User: The surface this nanobody covers is a patch of loops and an adjoining helical stretch on a protein-tyrosine-phosphatase from Bacteroidota.

Target: MKESKIRLLFVCTINRMRSATAHTIFEEDNRFDVKSAGTSAHANNVLNDEMLKWADTIVVMEKSHRNFIQKNYREIYNSKKIICLYIKDEYDYMQPELIAILKERMDDILMKGLLS

Starting binder: EVQLAESGGGLVEPGGSLRLSCAASGRTFRIDVMGWGRQAPGKQRELVATILRTGYTIYVDSVKGRFTISRDNAKNTVYLQMNSLKPEDTAVYYCNAESLDEDDVIENSWGQGTQVTVSS

Here is the predicted structure of the unmutated complex.
Amino acid sequence: MKESKIRLLFVCTINRMRSATAHTIFEEDNRFDVKSAGTSAHANNVLNDEMLKWADTIVVMEKSHRNFIQKNYREIYNSKKIICLYIKDEYDYMQPELIAILKERMDDILMKGLLS
Amino acid sequence: EVQLAESGGGLVEPGGSLRLSCAASGRTFRIDVMGWGRQAPGKQRELVATILRTGYTIYVDSVKGRFTISRDNAKNTVYLQMNSLKPEDTAVYYCNAESLDEDDVIENSWGQGTQVTVSS
Repeated sequence: MKESKIRLLFVCTINRMRSATAHTIFEEDNRFDVKSAGTSAHANNVLNDEMLKWADTIVVMEKSHRNFIQKNYREIYNSKKIICLYIKDEYDYMQPELIAILKERMDDILMKGLLS
Repeated sequence: EVQLAESGGGLVEPGGSLRLSCAASGRTFRIDVMGWGRQAPGKQRELVATILRTGYTIYVDSVKGRFTISRDNAKNTVYLQMNSLKPEDTAVYYCNAESLDEDDVIENSWGQGTQVTVSS
């Protein structure tokens, strides 16, 4: 029997570095369906209600992204699992150090059973 | 709350240059994103240039190579150097800032706008 994939939505500010890197590396993992977005109106993909409803788990990079969802999408905030990775905006797209941190923190979350 | 004051607009001939400035003031903890939008008559406002606190910049294709955004974090001021201006750049230009308050809540602010007119 096929298993349904966990739908992950990665969120940062502009969706060009942190959440875009997460998208690229985790879309290759057969356990996940992946989307990514940014909270800023200047983002590559601007976060919206449809993306948030689609997600099983929302993965944000900073507390401010979680607070943005709480402020602007209260129903989603109250009903969906939101996990913060606490990764600062100081990396380029696909920078090796960013990839390593993303993999480390997502692996930790998986081992603790926090994705669903 | 963040207040934004734009300046530097005006009338200029095609091929000319203008430099817009926008100073942010008021109670703010940190301004992470600053930028410029523009609204031509009868059109929706569009974002044209963005600069992050880190110095990372984003431009729409129609202004790449002609416009340069910069910021002075000490003065909380953003600049837009507009070179090689074209009639289609005619619009009201609005400053934008996304700031964090002391509780890490994002607030989005727009200025009143400054008119840029490119005409021969």

How do the two meet?

Expert: Every structure and binding outcome here is a computational prediction, with nothing measured. Numbering runs sequentially along each chain, without an antibody scheme. The binder's CDR2 lies against target I14, R16 and M17, several binder residues surround target H42, and CDR3 reaches from target S40 to the helix bearing S64, N67, F68 and K71. Each design adds mutations to the reference, meaning the best binder so far.

User: The first design combines L52→P, Y56→N and N96→D. Binder L52 rests on target I14, Y56 lies against I14, R16 and M17, and N96 hydrogen-bonds to H42. Is my colleague right that it binds more poorly?

Expert: Yes, predicted binding is far weaker, and no reliable pose emerges. Losing two large CDR2 side chains probably strips away packing, though the new charge beside target H42 could also contribute.

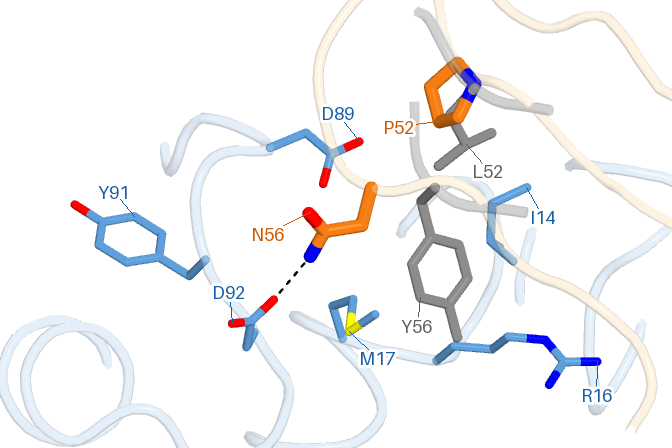
Binder Y56→N and L52→P near target I14, R16 and M17, with old side chains gray, new ones orange and target residues blue. Here and below, any dashes link polar atoms that lie close in one sampled model; the text goes by what most predictions agree on, which may be fewer bonds.

User: Binder G35 grazes target H42, and I58 sits against target I14 and R16. Say whether G35→A with I58→Y raises binding.

Expert: It doesn't; it lowers predicted binding sharply, leaving the binder's placement uncertain. Both mutations add bulk, so crowding at either site is plausible.

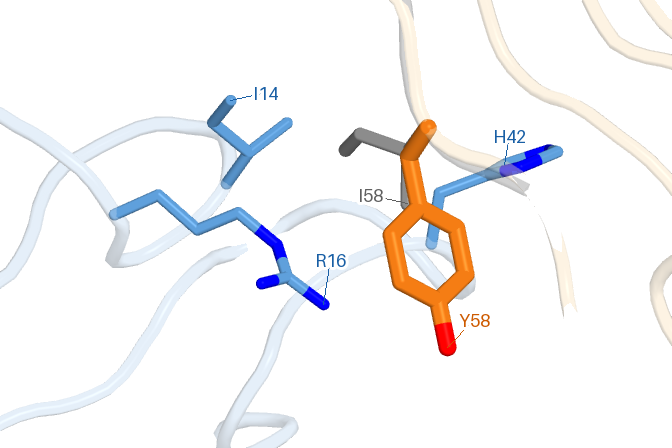
Binder I58→Y, overlaid on the reference pose, with target I14, R16 and H42.

User: In CDR3, V105 only brushes target N67 and K71. In which direction does V105→I push binding?

Expert: Upward, in the prediction. I105 settles against target N67. Isoleucine keeps valine's branched shape and adds a carbon, which probably lets it reach the helix. This design becomes the reference.

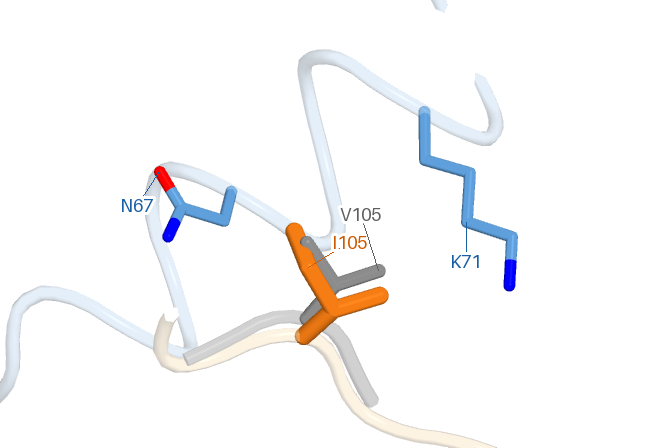
Binder V105→I with target N67 and K71.

User: Binder E107 and N108 have no lasting contact with the target. Would E107→S with N108→Q be a step backward?

Expert: No, a predicted step forward, and both mutations are kept. S107 lightly touches target K71, while Q108 skims T39 and A41. Removing a charge or lengthening the amide may help, but such faint contacts don't settle the cause.

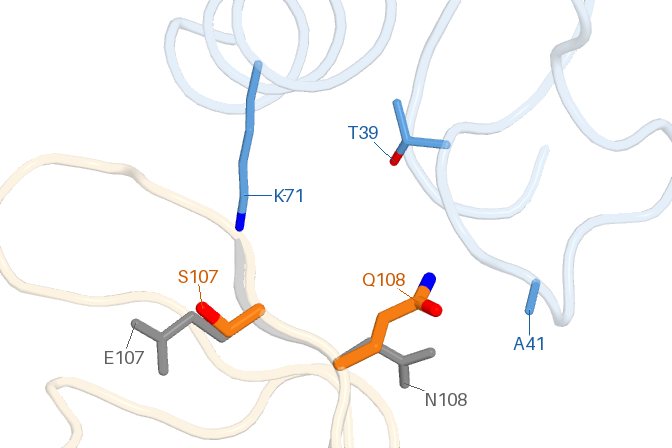
Binder N108→Q and E107→S with target T39, A41 and K71.

User: Binder T28 and T57 make no steady target contact, and L100 now just grazes target S64. How would T28→I, T57→I and L100→V change engagement?

Expert: They strengthen modelled engagement, and all three join the reference. Neither isoleucine gains a steady contact, and V100 still only grazes target S64, so the contacts don't explain the gain.

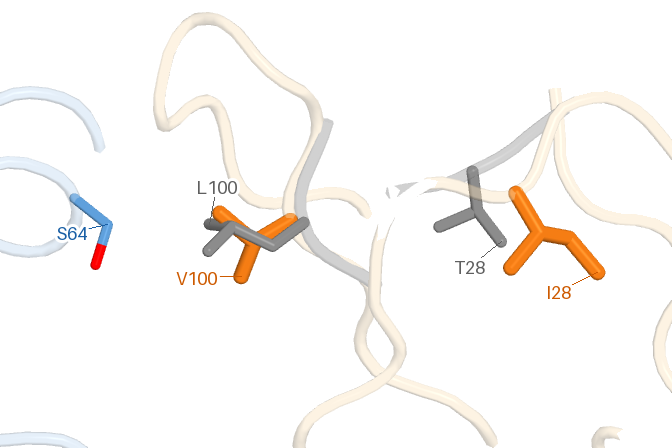
Binder L100→V and T28→I, with target S64.

User: Binder T50 touches and hydrogen-bonds to target H42, and T54 brushes D89. I106 nestles against target S64 and F68, its backbone bonding to K71. If the reference acquires T50→Q, T54→R and I106→F, where does binding move?

Expert: Steeply downward, most likely, with no dependable pose predicted. All three side chains grow, and glutamine may overshoot the hydrogen bond that the short threonine makes.

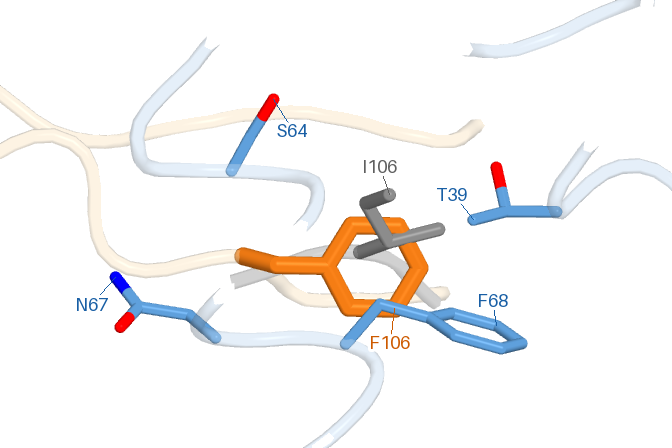
Binder I106→F with target T39, S64, N67 and F68.

User: In the reference, Y56 lies against target R16 and M17, and N96 hydrogen-bonds to H42. My colleague expects Y56→F with N96→V to bind more poorly. Is that so?

Expert: Yes, far more poorly in the prediction. F56 keeps both contacts, whereas V96 cannot hydrogen-bond through its side chain and hardly reaches target H42. That lost bond is the likelier cause, though tyrosine's hydroxyl disappears too.

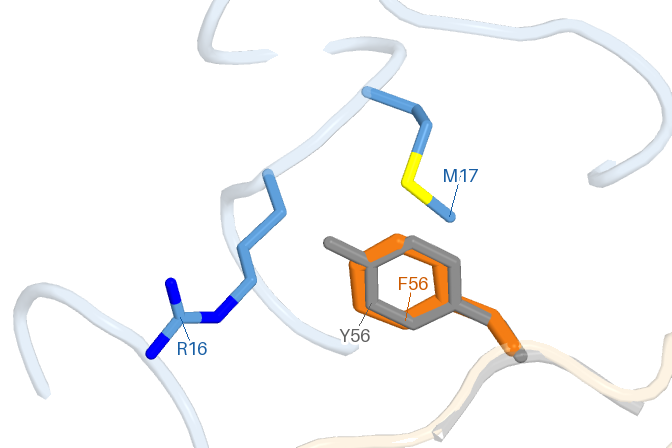
Binder Y56→F with target R16 and M17.

User: Say whether Y56→P alone, replacing that ring against target R16 and M17, raises binding.

Expert: It doesn't; computed binding falls a long way. P56 retains target M17 but loses R16. A broad ring can lie along an arginine side chain, while proline is probably too compact and may also distort CDR2.

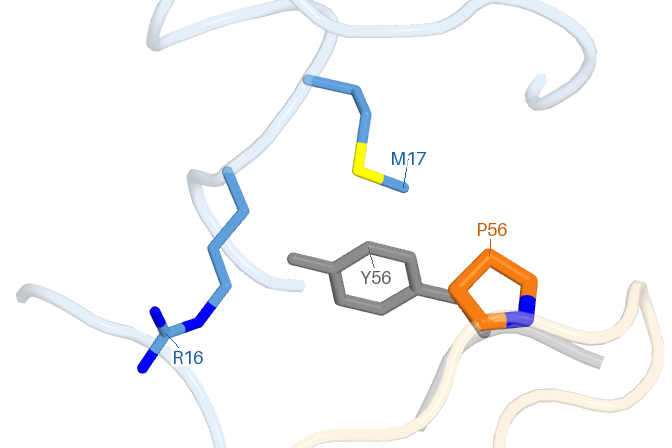
Binder Y56→P with target R16 and M17.

User: Binder I58 contacts target I14 and R16. E98 rests on target S40 and hydrogen-bonds to it and to the A41 backbone, while D103's backbone bonds to target N67. Which way do I58→G, E98→Y and D103→R push binding?

Expert: Far downward, with the predicted arrangement left in doubt. Glycine has no side chain to pack, tyrosine is unlikely to reproduce the carboxylate's bonds, and arginine reverses a charge. Any of these could matter.

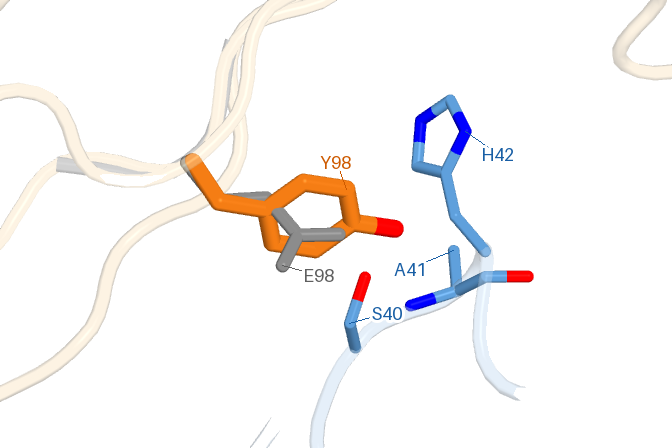
Binder E98→Y, overlaid on the reference pose, with target S40, A41 and H42.

User: Binder N96 bonds to target H42, and D104 lies against target K63 and S64, with a backbone bond to N67. Would N96→I with D104→N be a step backward?

Expert: Yes, predicted binding worsens greatly. N104 keeps the same contacts, but I96 only skims target H42. Binder I106 also loses its backbone bond to target K71, and a new salt bridge from binder R30 to target E62 does not compensate. As with valine, a nonpolar residue at 96 forfeits the histidine bond, a plausible shared cause.

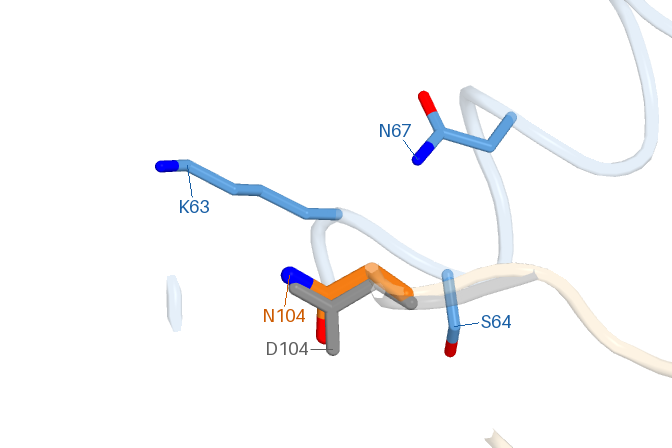
Binder D104→N with target K63, S64 and N67.

User: D104 and I106 lie along the target helix, and Q108 brushes target A41. How would D104→G, I106→T and Q108→E change engagement?

Expert: They weaken modelled engagement considerably. The backbone bonds to target N67 and K71 survive, but G104 gives up K63 and S64, and T106 keeps S64 while losing F68. E108 still brushes target A41, and binder V100 closes onto S64. This suggests the helix needs side-chain packing as well as backbone bonds.

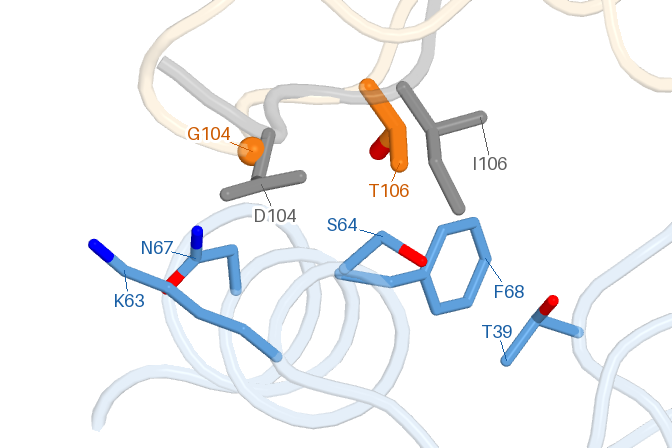
Binder I106→T and D104→G with target T39, K63, S64, N67 and F68.

User: Binder V33 sits against target H42, while V100 and Q108 lightly touch target S64 and A41, respectively. Supposing the reference gains V33→N, V100→N and Q108→Y, where does binding go?

Expert: Most likely far down, as the prediction finds no convincing fit. Making two small hydrophobic residues polar may cost packing, and the tyrosine may be too large.

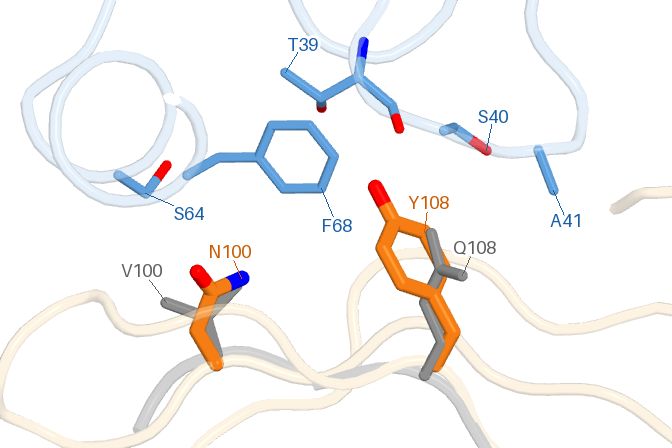
Binder Q108→Y and V100→N, overlaid on the reference pose, with target T39, S40, A41, S64 and F68.

User: G35 grazes target H42, and Q108 grazes target A41. Does G35→L with Q108→S bind more poorly, as my colleague thinks?

Expert: Your colleague agrees with the prediction: binding is much weaker and the pose unreliable. Leucine may crowd the space beside target H42, although the shorter serine cannot be cleared.

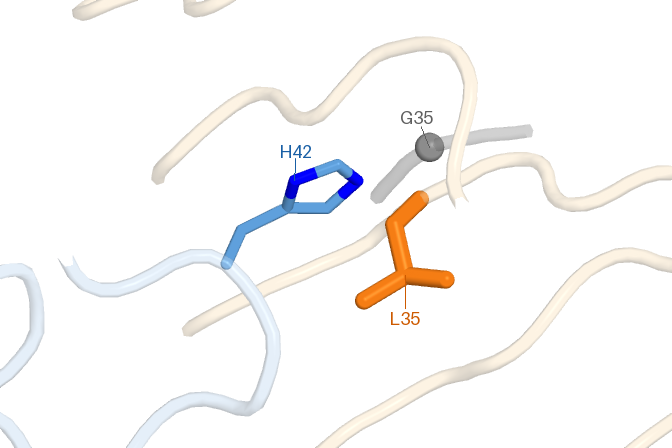
Binder G35→L with target H42.

User: Binder L52 covers target I14, and I106 contacts target S64, F68 and K71. Say whether L52→E with I106→T raises binding.

Expert: It doesn't; predicted binding drops heavily, without a trustworthy pose. Both mutations put polar groups against nonpolar partners, target I14 and F68, which probably suits neither.

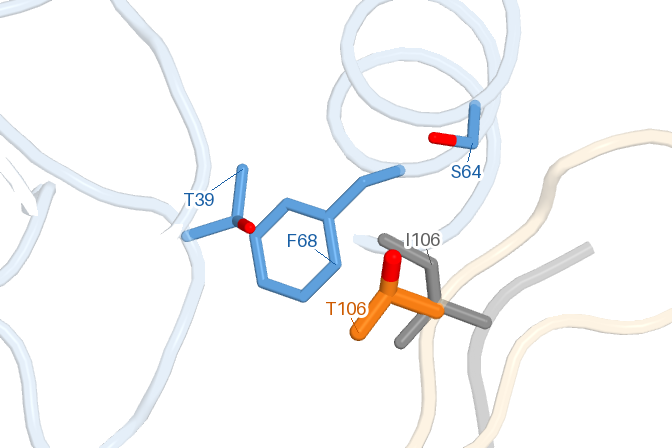
Binder I106→T, overlaid on the reference pose, with target T39, S64 and F68.

User: Returning to Y56 and its contacts with target R16 and M17, in which direction does Y56→I push binding?

Expert: Downward in the prediction, though less steeply than proline. I56 also holds target M17 and loses R16. Hydrophobicity alone seems insufficient, since the ring's reach appears necessary to cover both.

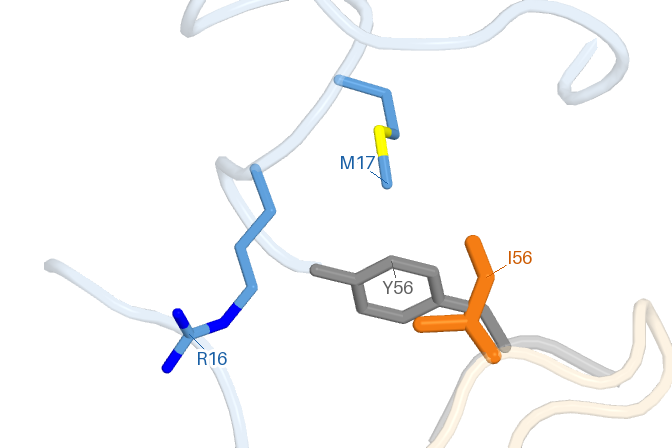
Binder Y56→I with target R16 and M17.

User: G35 skims target H42, and I105 rests on target N67. Would G35→N with I105→V be a step backward?

Expert: Yes, a large predicted one, with no clear placement. Restoring valine undoes an earlier gain, but the starting binder has a defined pose with it, so suspicion falls more on the added side chain at 35.

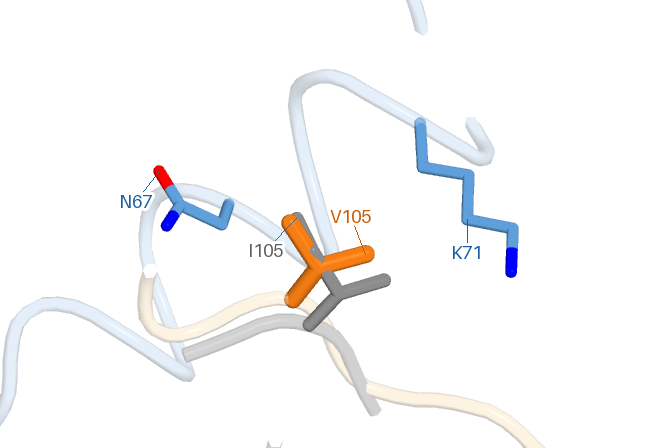
Binder I105→V with target N67 and K71.

User: V33 contacts target H42, G35 brushes it, and I58 lies on target I14 and R16. How would V33→Y, G35→S and I58→E change engagement?

Expert: They greatly weaken computed engagement, and the binding geometry is unresolved. Tyrosine and serine may crowd the histidine. Glutamate could in principle pair with target R16, but it is a poor partner for I14.

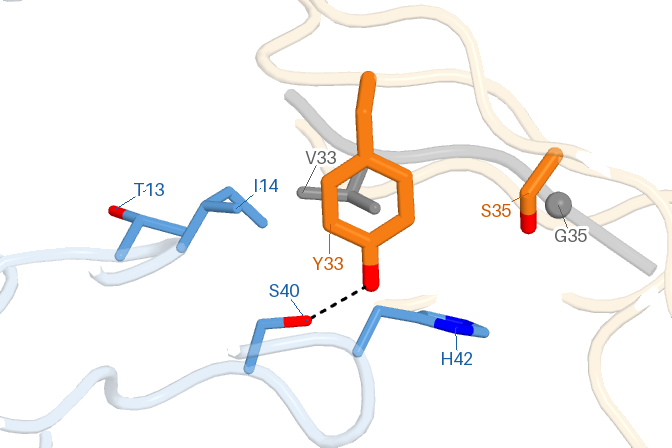
Binder V33→Y and G35→S with target T13, I14, S40 and H42.

User: With V33 against target H42, and D104 and I106 on the target helix, where would V33→K, D104→G and I106→L move binding?

Expert: Far downward, most likely; no credible pose is predicted. Lysine brings a long, charged chain beside the histidine, glycine may loosen CDR3, and leucine branches differently from isoleucine. Their effects cannot be separated.

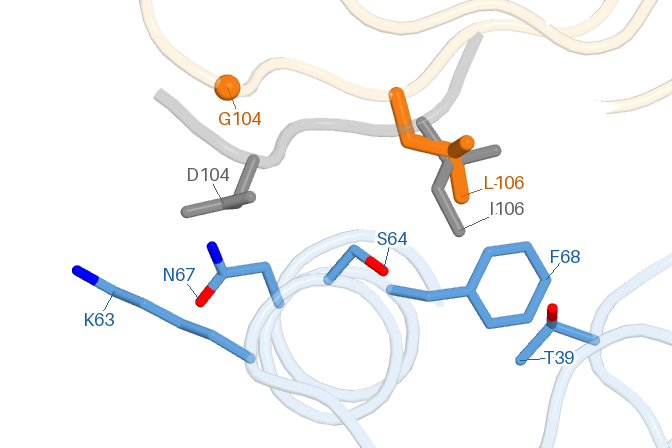
Binder I106→L and D104→G, overlaid on the reference pose, with target T39, K63, S64, N67 and F68.

User: G35 grazes target H42, Y56 covers target R16 and M17, and I106 meets target S64, F68 and K71. Is my colleague right to expect poorer binding from G35→L, Y56→D and I106→V?

Expert: Yes, much poorer in the prediction, and the pose is doubtful. The design plausibly adds bulk where space is tight while removing it from two packing sites.

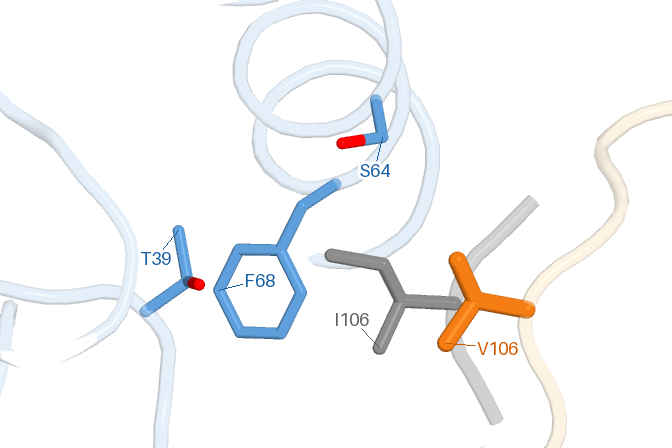
Binder I106→V, overlaid on the reference pose, with target T39, S64 and F68.

User: Which design is best overall?

Expert: The one carrying T28→I, T57→I, L100→V, V105→I, E107→S and N108→Q. It is predicted to bind far better than the start, with a confidently modelled interface.

Final binder: EVQLAESGGGLVEPGGSLRLSCAASGRIFRIDVMGWGRQAPGKQRELVATILRTGYIIYVDSVKGRFTISRDNAKNTVYLQMNSLKPEDTAVYYCNAESVDEDDIISQSWGQGTQVTVSS

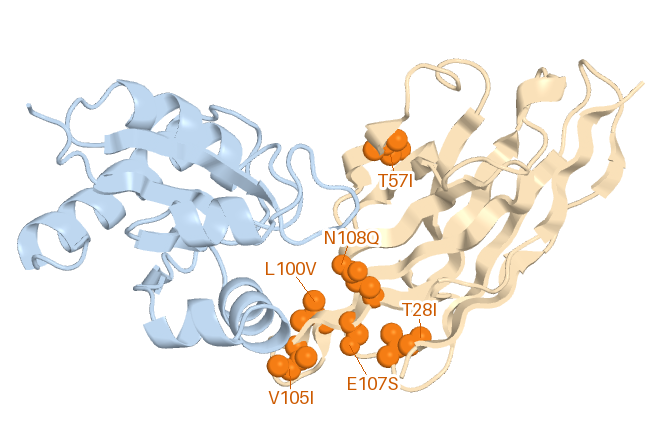
The final complex, with the target pale blue, the binder pale orange and side chains that differ from the start as orange spheres.

User: What does this target want from a binder?

Expert: Around target H42, the predictions favor compact packing from binder V33 and framework L47, short hydrogen-bonding side chains at T50 and N96, and glycine at 35. Next door, the carboxylate of binder E98 bonds to target S40 and the A41 backbone.

At target I14, R16 and M17, they favor aliphatic residues at binder 52 and 58 and an aromatic ring at 56. Along the target helix, they favor backbone bonds from binder 103, 104 and 106, with D104 against target K63 and S64, I105 against N67, and I106 against S64 and F68.

They argue against added bulk beside target H42, nonpolar residues at binder 96, and smaller or more polar replacements at the hydrophobic contacts. Only positions 56 and 105 are tested alone, so the other preferences are inferred from combined mutations and contacts. The predicted gains come from modest changes at or beyond the rim of the interface that leave its central residues in place.